# Side-chain replacements in a nanobody against an actinomycete methyltransferase

A tryptophan on a β-strand, among helices and loops rich in tyrosine and histidine, marks the site considered here. The target is a methyltransferase family protein from Actinomycetes, and the binder is a nanobody. All structures and binding effects come from computation rather than measurement.

Target sequence: MSTPQTVQHYTARADEYAHHLGSLEATHPADRELIGRWASGVGGRIIDLGCGPGHWAAFLHQQGASVRGIDPVERFIDIAQRAHPEVEYDVGSVMELADGAANGIMAWYSLIHLEPTEMEPALRRCRSALVPGGSLLIGFFDGPAVEAFDHAVTTAHFWPVHELSALLETVGFSILETVQRHDEGSRPHAAIIAALP

Starting nanobody: QVQLQESGGGLVQAGGSLRLSCAASGRIPDNYFVGWFRQAPGTEREFVAAILRSNGKTYYADSVKGRFTISIDKAKNTVYLQMNSLKPEDTAVYYCAALDGSYSYGLPDYWGQGTQVTVSS

Structure prediction before any mutation:
């Protein structure tokens, strides 16, 4: 979540929407497997970038990871802290990440509202925030082209896995794994695990 | 593709009841919520209630707890919202929605076209 308008839209809905629906029991088992496996391979600090109500960061903490959640929506952070007091959550955005802050960054559907031209700067910030050898996990909507669509809160974008992978490589990442899933009745899902040398 | 079709809206007196239905065409994955949002004139859409398909757990906005009940008939692929003790403040267009629970923010993937509920005093 990267724009003031996106933050404003989510802030307006946070108490009713995210408070009630952000739970690990509603997550897809394949995503829990992927996220858990990725985290087990990260040796050190993980940032859950765009953590929302905090259930993925809590999942990682429960698996034994050193994790901190960040989200620019203050109300989501308050919800996360109340729901998962054992996990550290702070208000923040991708552009505010400090250099060398993490060994791993997970951006799980948290970059989908960026305009396509904003994606490369955001990924460069993630690169700078990762230590050498650090890893990035991105979950996003798959599609045949970079294309805007109306999402419940505000505009989001589909990305072809190959286009986002190419952009990550331009930024300096190596692609370690890609996943695509399109269950009947769902939107197309994709994820990429990438790493720095 | 999943299509969601609402029915059951209408005009009702304060204190009355209505039952909304949301019939889905196509498969909705078990990790999805199906639920209801509403929008009154000049406001953003707001959450009303949802049910998680995998385990039937229900979720309600504070403003409707104790008055509204959400339920699911998986055989008919239909979700119901029983609305009791209706108030003029419940007047809105009610939208059915299906949401993938895997996202950090729980955003709807599919919307119905909406059904008007009007509660007169």
């Amino acid at each position: 979540m990267s724009t003031p308008q996106t933050v404003q839209h989510y802030t307006a809905r946070a108490d009713e929407y995210a408070h009630h629906l952000g739970s690990l029991e509603a997550t897809h088992p394949a995503d829990r497997e992927l996220i858990g496996r990725w985290a087990s391979g990260v040796g050190g600090r993980i940032i859950d970038l765009g953590c929302g109500p905090g259930h993925w960061a809590a999942f990682l903490h429960q698996q034994g990871a050193s994790v901190r959640g960040i989200d620019p929506v203050e109300r989501f952070i308050d919800i996360a802290q109340r729901a998962h007091p054992e996990v550290e959550y702070d208000v923040g955005s991708v552009m505010e990440l400090a250099d060398g802050a993490a060994n791993g960054i997970m951006a799980w559907y948290s970059l989908i509202h960026l305009e396509p031209t904003e994606m490369e700067p955001a990924l460069r910030r993630c690169r700078s925030a990762l230590v050498p050898g650090g890893s990035l996990l991105i979950g996003f909507f798959d599609g045949p082209a970079v294309e805007a669509f109306d999402h419940a809160v505000t505009t989001a974008h589909f990305w072809p896995v190959h286009e986002l992978s190419a952009l990550l490589e331009t930024v300096g990442f190596s692609i370690l794994e890609t996943v695509q899933r399109h269950d009947e009745g769902s939107r197309p899902h994709a994820a990429i695990i990438a790493a720095l040398p | 593709q999943v299509q969601l079709q609402e029915s059951g809206g209408g005009l009702v007196q304060a204190g009355g009841s209505l039952r909304l239905s949301c019939a889905a065409s196509g498969r909705i994955p078990d990790n999805y919520f199906v639920g209801w949002f509403r929008q009154a004139p000049g406001t953003e859409r707001e959450f009303v209630a949802a049910i998680l398909r995998s385990n039937g757990k229900t979720y309600y906005a504070d403003s409707v707890k104790g008055r509204f009940t959400i339920s699911i008939d998986k055989a008919k692929n239909t979700v119901y919202l029983q609305m009791n003790s209706l108030k003029p403040e419940d007047t809105a267009v009610y939208y059915c929605a299906a949401l993938d629970g895997s996202y950090s923010y729980g955003l709807p993937d599919y919307w119905g076209q909406g059904t008007q509920v009007t509660v007169s005093s």

Residues are numbered sequentially along each chain, not by an antibody convention. Every replacement is made in the parent, the best nanobody so far.

Design 1. The replacement p.Ser102Ile alters a CDR3 serine that hydrogen-bonds to the target's His28 backbone and, through its own backbone, to target Trp56 and Trp108. In the prediction, it seems to diminish affinity greatly. No reliable pose emerges; a branched hydrocarbon probably suits this polar spot poorly.

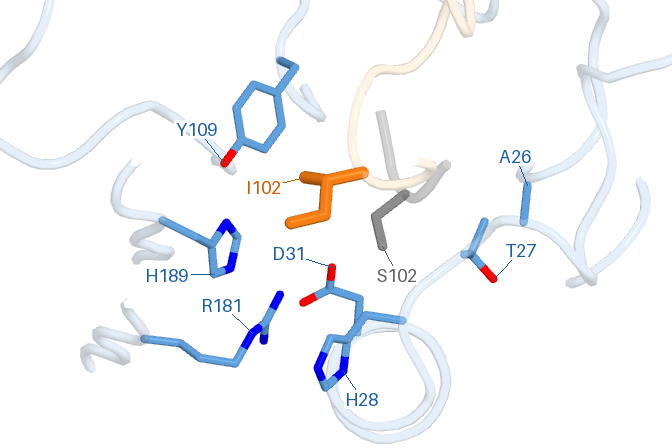
Close-up of p.Ser102Ile near target Thr27, His28 and Asp31, with the old side chain gray, the new one orange and target residues blue. Only one of the repeated predictions is pictured each time, with dashes for its possible hydrogen bonds; the text goes by what most predictions agree on, which may be fewer bonds.

Design 2. Asn31 in CDR1 rests against target His28. The p.Asn31Ser variant is assessed here, and its predicted binding is weaker than the parent's. Serine only grazes target Ala26 and is perhaps too short to reach the histidine. Nanobody Tyr59 and Tyr60 also lose target His20.

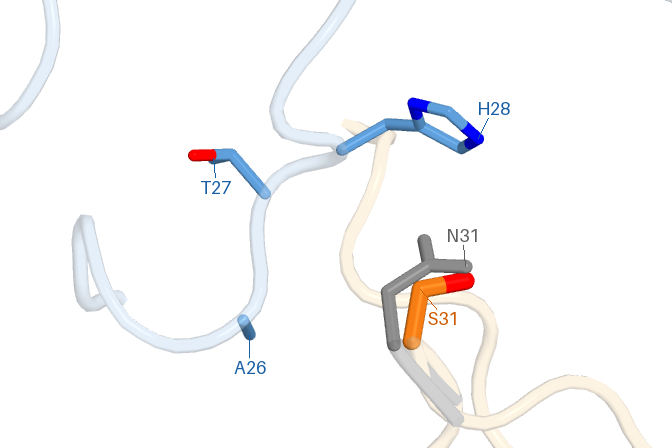
The p.Asn31Ser replacement beside target Ala26, Thr27 and His28.

Design 3. Gly101 in CDR3 lightly brushes target Ser23, Ala26 and Thr27. The p.Gly101Asp variant should, by computation, bind less tightly than the parent. Its pose is uncertain, so crowding by the added carboxylate is only a possible explanation.

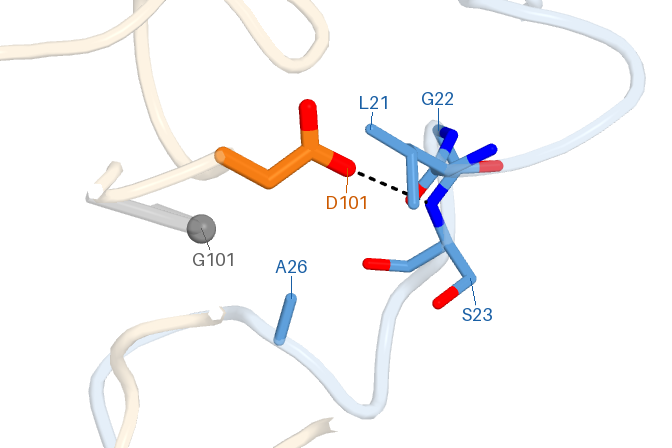
The p.Gly101Asp replacement with target Leu21, Gly22, Ser23 and Ala26.

Design 4. Tyr110 in CDR3 lies against target Gly185 and hydrogen-bonds to its backbone. In the model, p.Tyr110Trp seems to enhance affinity. Tryptophan keeps both interactions and also covers target Arg187, while nanobody Leu107 gains target Ala152. The broader indole plausibly offers the arginine a better packing surface. This design becomes the parent.

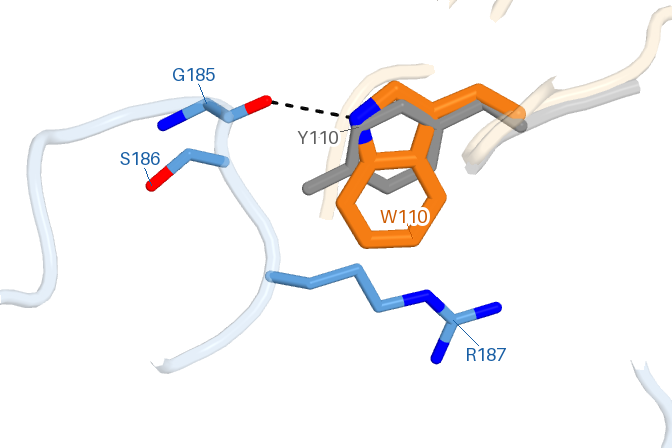
The p.Tyr110Trp replacement beside target Gly185, Ser186 and Arg187.

Design 5. Tyr103 in CDR3 packs against target Tyr109 and Phe141. For p.Tyr103Phe, computed binding is weaker than that of the parent. Phenylalanine retains both partners, so the contacts do not explain the loss, although a polar tip may be useful here.

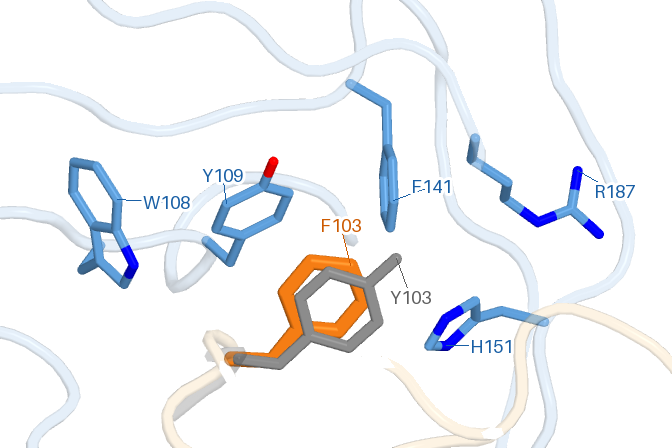
The p.Tyr103Phe replacement among target Trp108, Tyr109, Phe141 and His151.

Design 6. Asp109 in CDR3 holds target Arg187 by a salt bridge, packing and a backbone hydrogen bond. The p.Asp109Glu variant is expected to bind less tightly than the parent. Only the salt bridge survives, and nanobody Ser104 and Leu107 lose contacts too. The extra methylene probably shifts the loop, so matching the charge is not enough.

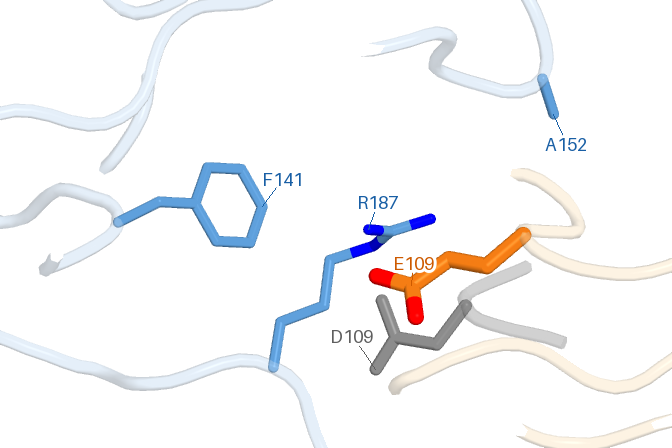
The p.Asp109Glu replacement near target Phe141, Ala152 and Arg187.

Design 7. In the current parent, nanobody Ser102 bonds to target Asp31 as well as His28, Trp56 and Trp108. The replacement p.Ser102Asp seems to diminish predicted affinity. Aspartate hydrogen-bonds to target His55, Trp56 and Trp108, but loses His28 and brings a negative charge close to target Asp31. Repulsion likely offsets the bonds it makes.

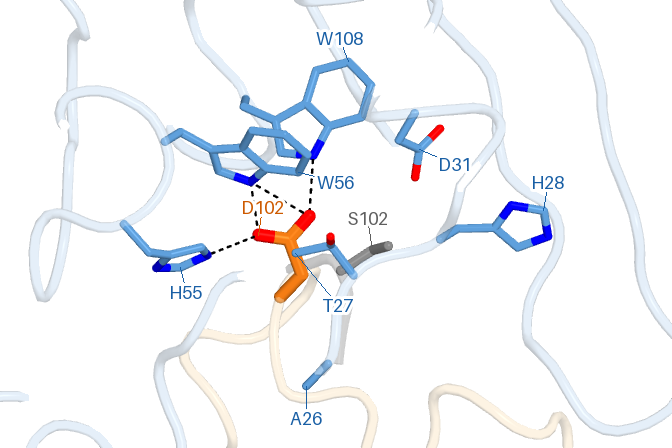
The p.Ser102Asp replacement among target His28, Asp31, His55, Trp56 and Trp108.

Design 8. Phe33 in CDR1 sits against target Leu21 and Ala26. With p.Phe33Trp, modelled binding is stronger than that of the parent. Tryptophan preserves the packing and hydrogen-bonds to the Leu21 backbone, which the phenyl ring cannot do. That bond may outweigh one lost between nanobody Tyr59 and target Glu25. The replacement is carried forward.

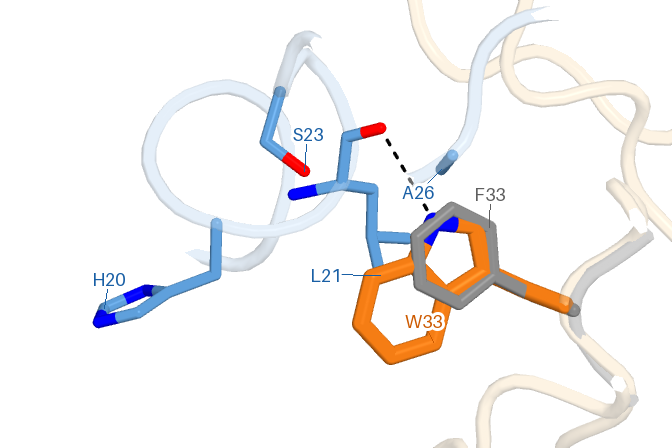
The p.Phe33Trp replacement beside target His20, Leu21, Ser23 and Ala26.

Design 9. Pro108 in CDR3 touches target Ala152, and its backbone bonds to target His151. The p.Pro108Trp variant should bind far less tightly than the parent, according to the model. Tryptophan abandons both partners for target Leu21, and nanobody Phe37, Leu107 and Asp109 also lose contacts. A bulky replacement for the rigid proline probably distorts the loop.

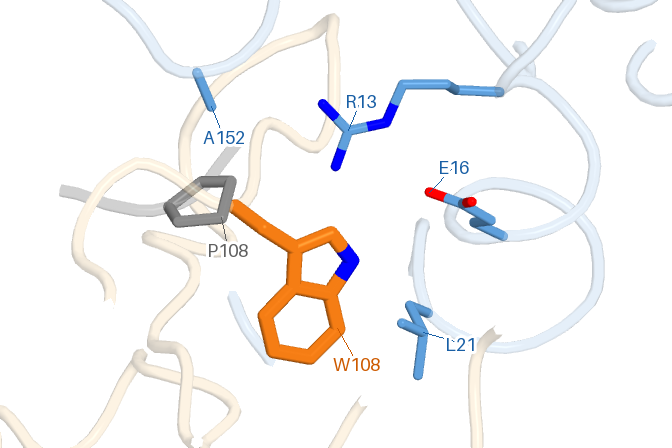
The p.Pro108Trp replacement with target Arg13, Glu16, Leu21 and Ala152.

Design 10. Gly106 in CDR3 makes only glancing contact with target Tyr17. By computation, p.Gly106Pro seems to enhance affinity. Proline packs against target Ala18, Leu21 and Gly22, and the backbone of nanobody Tyr103 gains a bond to target His55. Filling this space and stiffening the loop may more than repay the losses, which include the salt bridge from nanobody Asp109 to target Arg187. This design is the new parent.

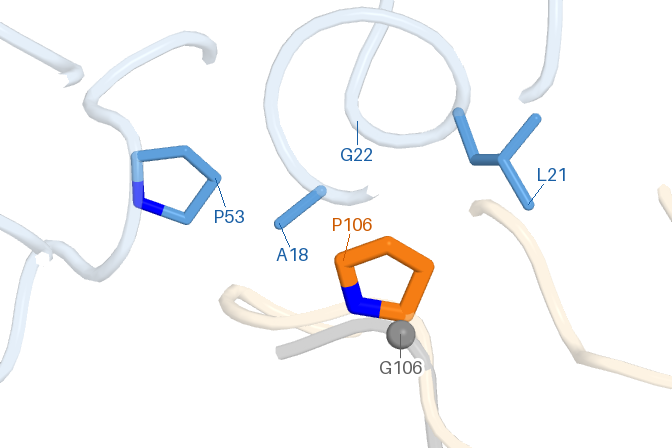
The p.Gly106Pro replacement among target Ala18, Leu21, Gly22 and Pro53.

Design 11. Nanobody Tyr103 now packs against target Tyr109, Phe141 and His151, with its backbone bonded to His55. The predicted binding of the p.Tyr103Arg variant is on par with the parent's. Arginine keeps all these partners except His151. Since phenylalanine fares worse in design 5, a long side chain with a polar end may matter more than an aromatic ring. The parent retains tyrosine.

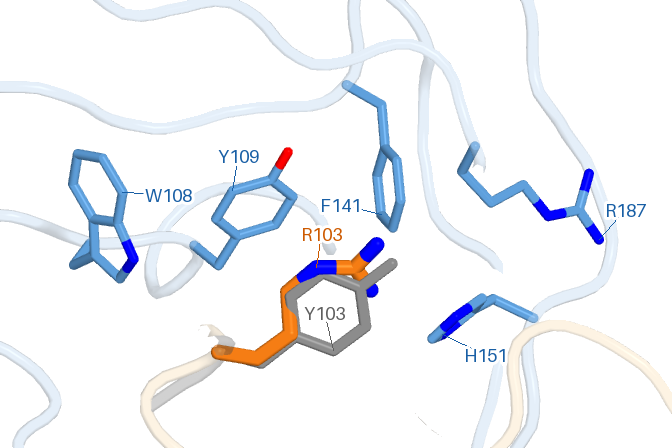
The p.Tyr103Arg replacement near target Tyr109, Phe141, His151 and Arg187.

Design 12. Tyr32 in CDR1 leans on target Ser186. The p.Tyr32Gln variant is expected to bind less tightly than the parent. Glutamine merely skims target Gly185 and Ser186, and nanobody Pro29 loses Ser186 too. Despite gains in CDR3, the flexible amide seems a poor substitute for the flat ring.

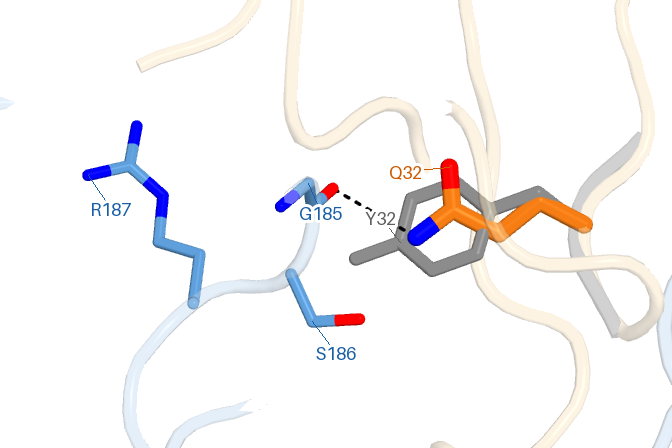
The p.Tyr32Gln replacement beside target Gly185, Ser186 and Arg187.

Design 13. The replacement p.Ser102Gly removes the CDR3 side chain that bonds to target His28 and Asp31. It seems to diminish computed affinity. Glycine keeps the backbone bonds to target Trp56 and Trp108 and adds one to Ala26, which apparently cannot make up for the missing hydroxyl.

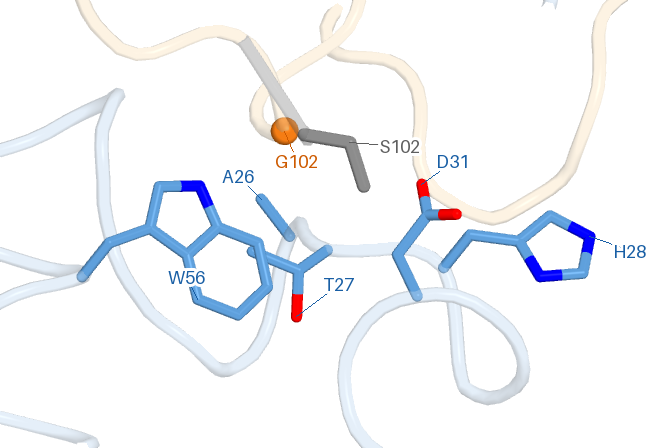
The p.Ser102Gly replacement among target Ala26, His28, Asp31 and Trp56.

Design 14. Leu99 in CDR3 scarcely reaches target Tyr17 and Leu21. For p.Leu99Ile, predicted binding matches that of the parent. Isoleucine likewise just brushes Leu21, which may explain why the change in branching matters little. New contacts from nanobody Asp100 and Tyr103 to target His189 bring no clear benefit, and leucine stays.

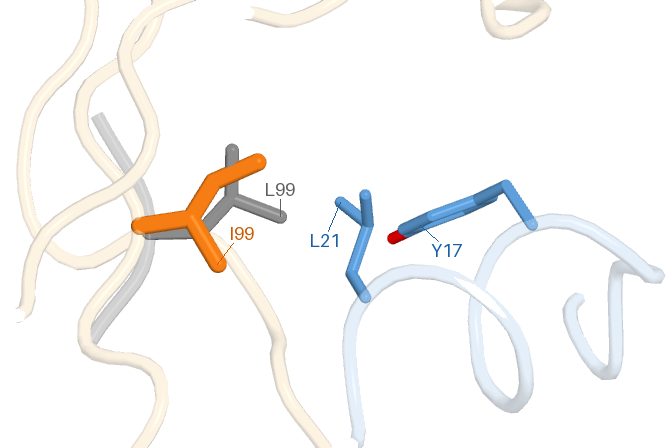
The p.Leu99Ile replacement near target Tyr17 and Leu21.

Design 15. The replacement p.Ser102Ala deletes only the hydroxyl that engages target His28 and Asp31. The variant should bind far less tightly than the parent, by prediction. Of the serine's bonds, only the backbone link to target Trp108 remains, and nanobody Tyr103 loses target His55. Every replacement tried here suggests a need for a small, neutral hydrogen-bond donor; glycine may suffer less than alanine because its backbone can adapt.

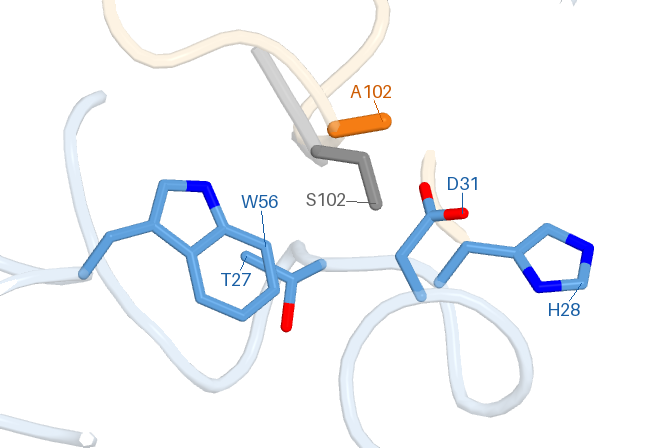
The p.Ser102Ala replacement with target Thr27, His28, Asp31 and Trp56.

Design 16. Ser104 in CDR3 hydrogen-bonds to the backbone of target Trp108. The replacement p.Ser104Trp seems to diminish modelled affinity sharply. The new tryptophan looks well connected, packing against target Tyr10, Gly52, Pro53 and Phe76 and bonding to the backbones of target Gly50 and Trp108. However, nanobody Pro29, Trp33 and Phe47 all lose contacts, suggesting that its bulk displaces the rest of the binder.

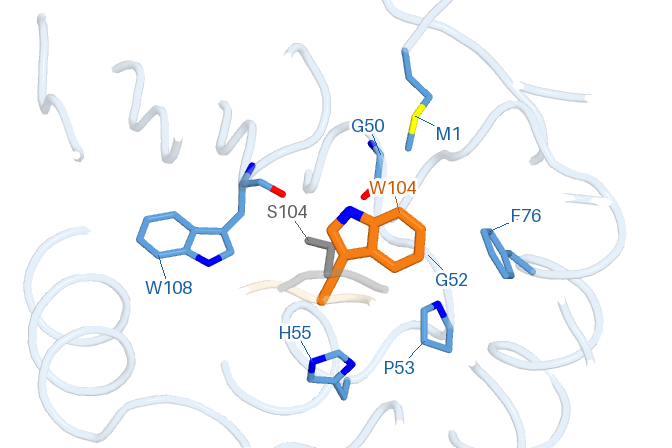
The p.Ser104Trp replacement among target Gly50, Gly52, Pro53, Phe76 and Trp108.

Design 17. Pro29 in CDR1 nestles against target Gly185 and Ser186. The p.Pro29Tyr variant has weaker predicted binding than the parent. Tyrosine moves to target Asp183, and nanobody Arg27 loses target Glu184. Proline's compact ring may be what seats CDR1 against this target loop.

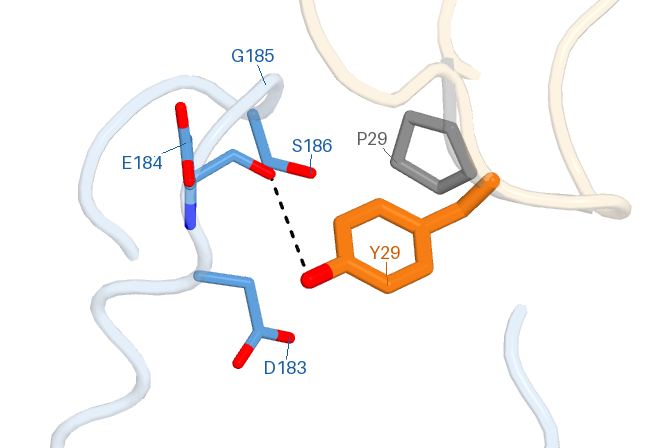
The p.Pro29Tyr replacement beside target Asp183, Glu184, Gly185 and Ser186.

Design 18. The replacement p.Pro29Val puts a side chain of similar size in place of the proline touching target Gly185 and Ser186. The variant is expected to bind less tightly than the parent. Valine makes only faint contact with target Asp183, Glu184 and Ser186. Taken with design 17, this points to proline's shape or backbone restraint rather than size alone.

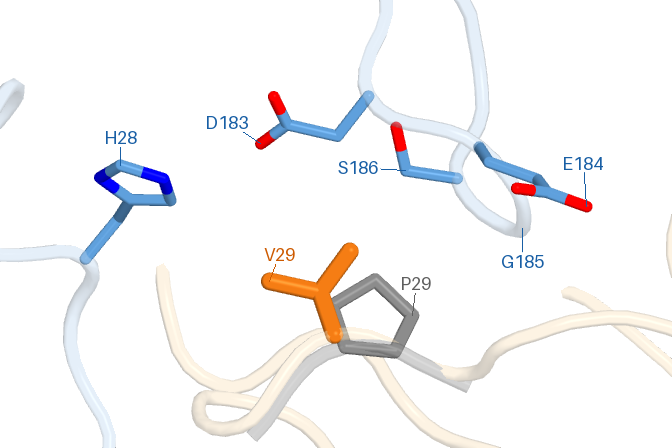
The p.Pro29Val replacement near target Asp183, Glu184, Gly185 and Ser186.

The best nanobody overall is design 10, which carries p.Phe33Trp+p.Gly106Pro+p.Tyr110Trp. Its interface is modelled with confidence, and its predicted binding is far stronger than that of the starting nanobody.

Final nanobody: QVQLQESGGGLVQAGGSLRLSCAASGRIPDNYWVGWFRQAPGTEREFVAAILRSNGKTYYADSVKGRFTISIDKAKNTVYLQMNSLKPEDTAVYYCAALDGSYSYPLPDWWGQGTQVTVSS

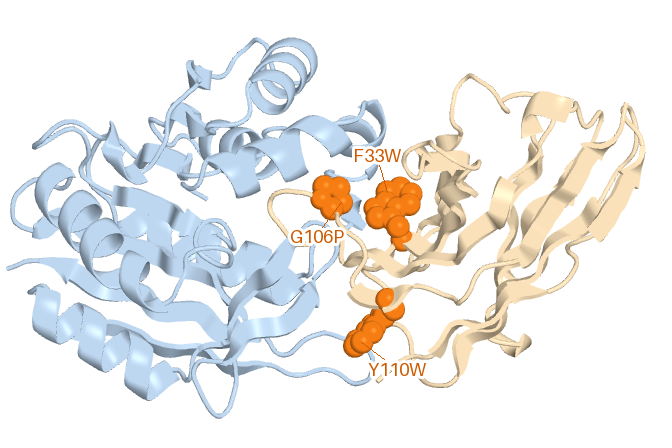
The final complex, with the target pale blue, the nanobody pale orange and the side chains that differ from the start as orange spheres.

Against this target, the predictions favor an interface carried by CDR3, with support from CDR1. Nanobody position 102 calls for serine, whose hydroxyl serves target His28 and Asp31. Glycine at 101 and serine at 104 keep its surroundings compact, while 103 suits a long, polar-tipped tyrosine or arginine against target Tyr109 and Phe141. Prolines are favored at nanobody positions 29, 106 and 108, and aspartate over glutamate at 109.

Tryptophan is favored where it extends an existing aromatic contact: at nanobody position 33 against target Leu21, and at 110 against target Gly185 and Arg187. Nanobody Asn31 and Tyr32 are best retained, whereas 99 accepts leucine or isoleucine. The predictions argue against negative charge at nanobody positions 101 and 102, loss of the hydroxyl at 102, and bulky rings at 29, 104 or 108, even when those rings find new contacts of their own.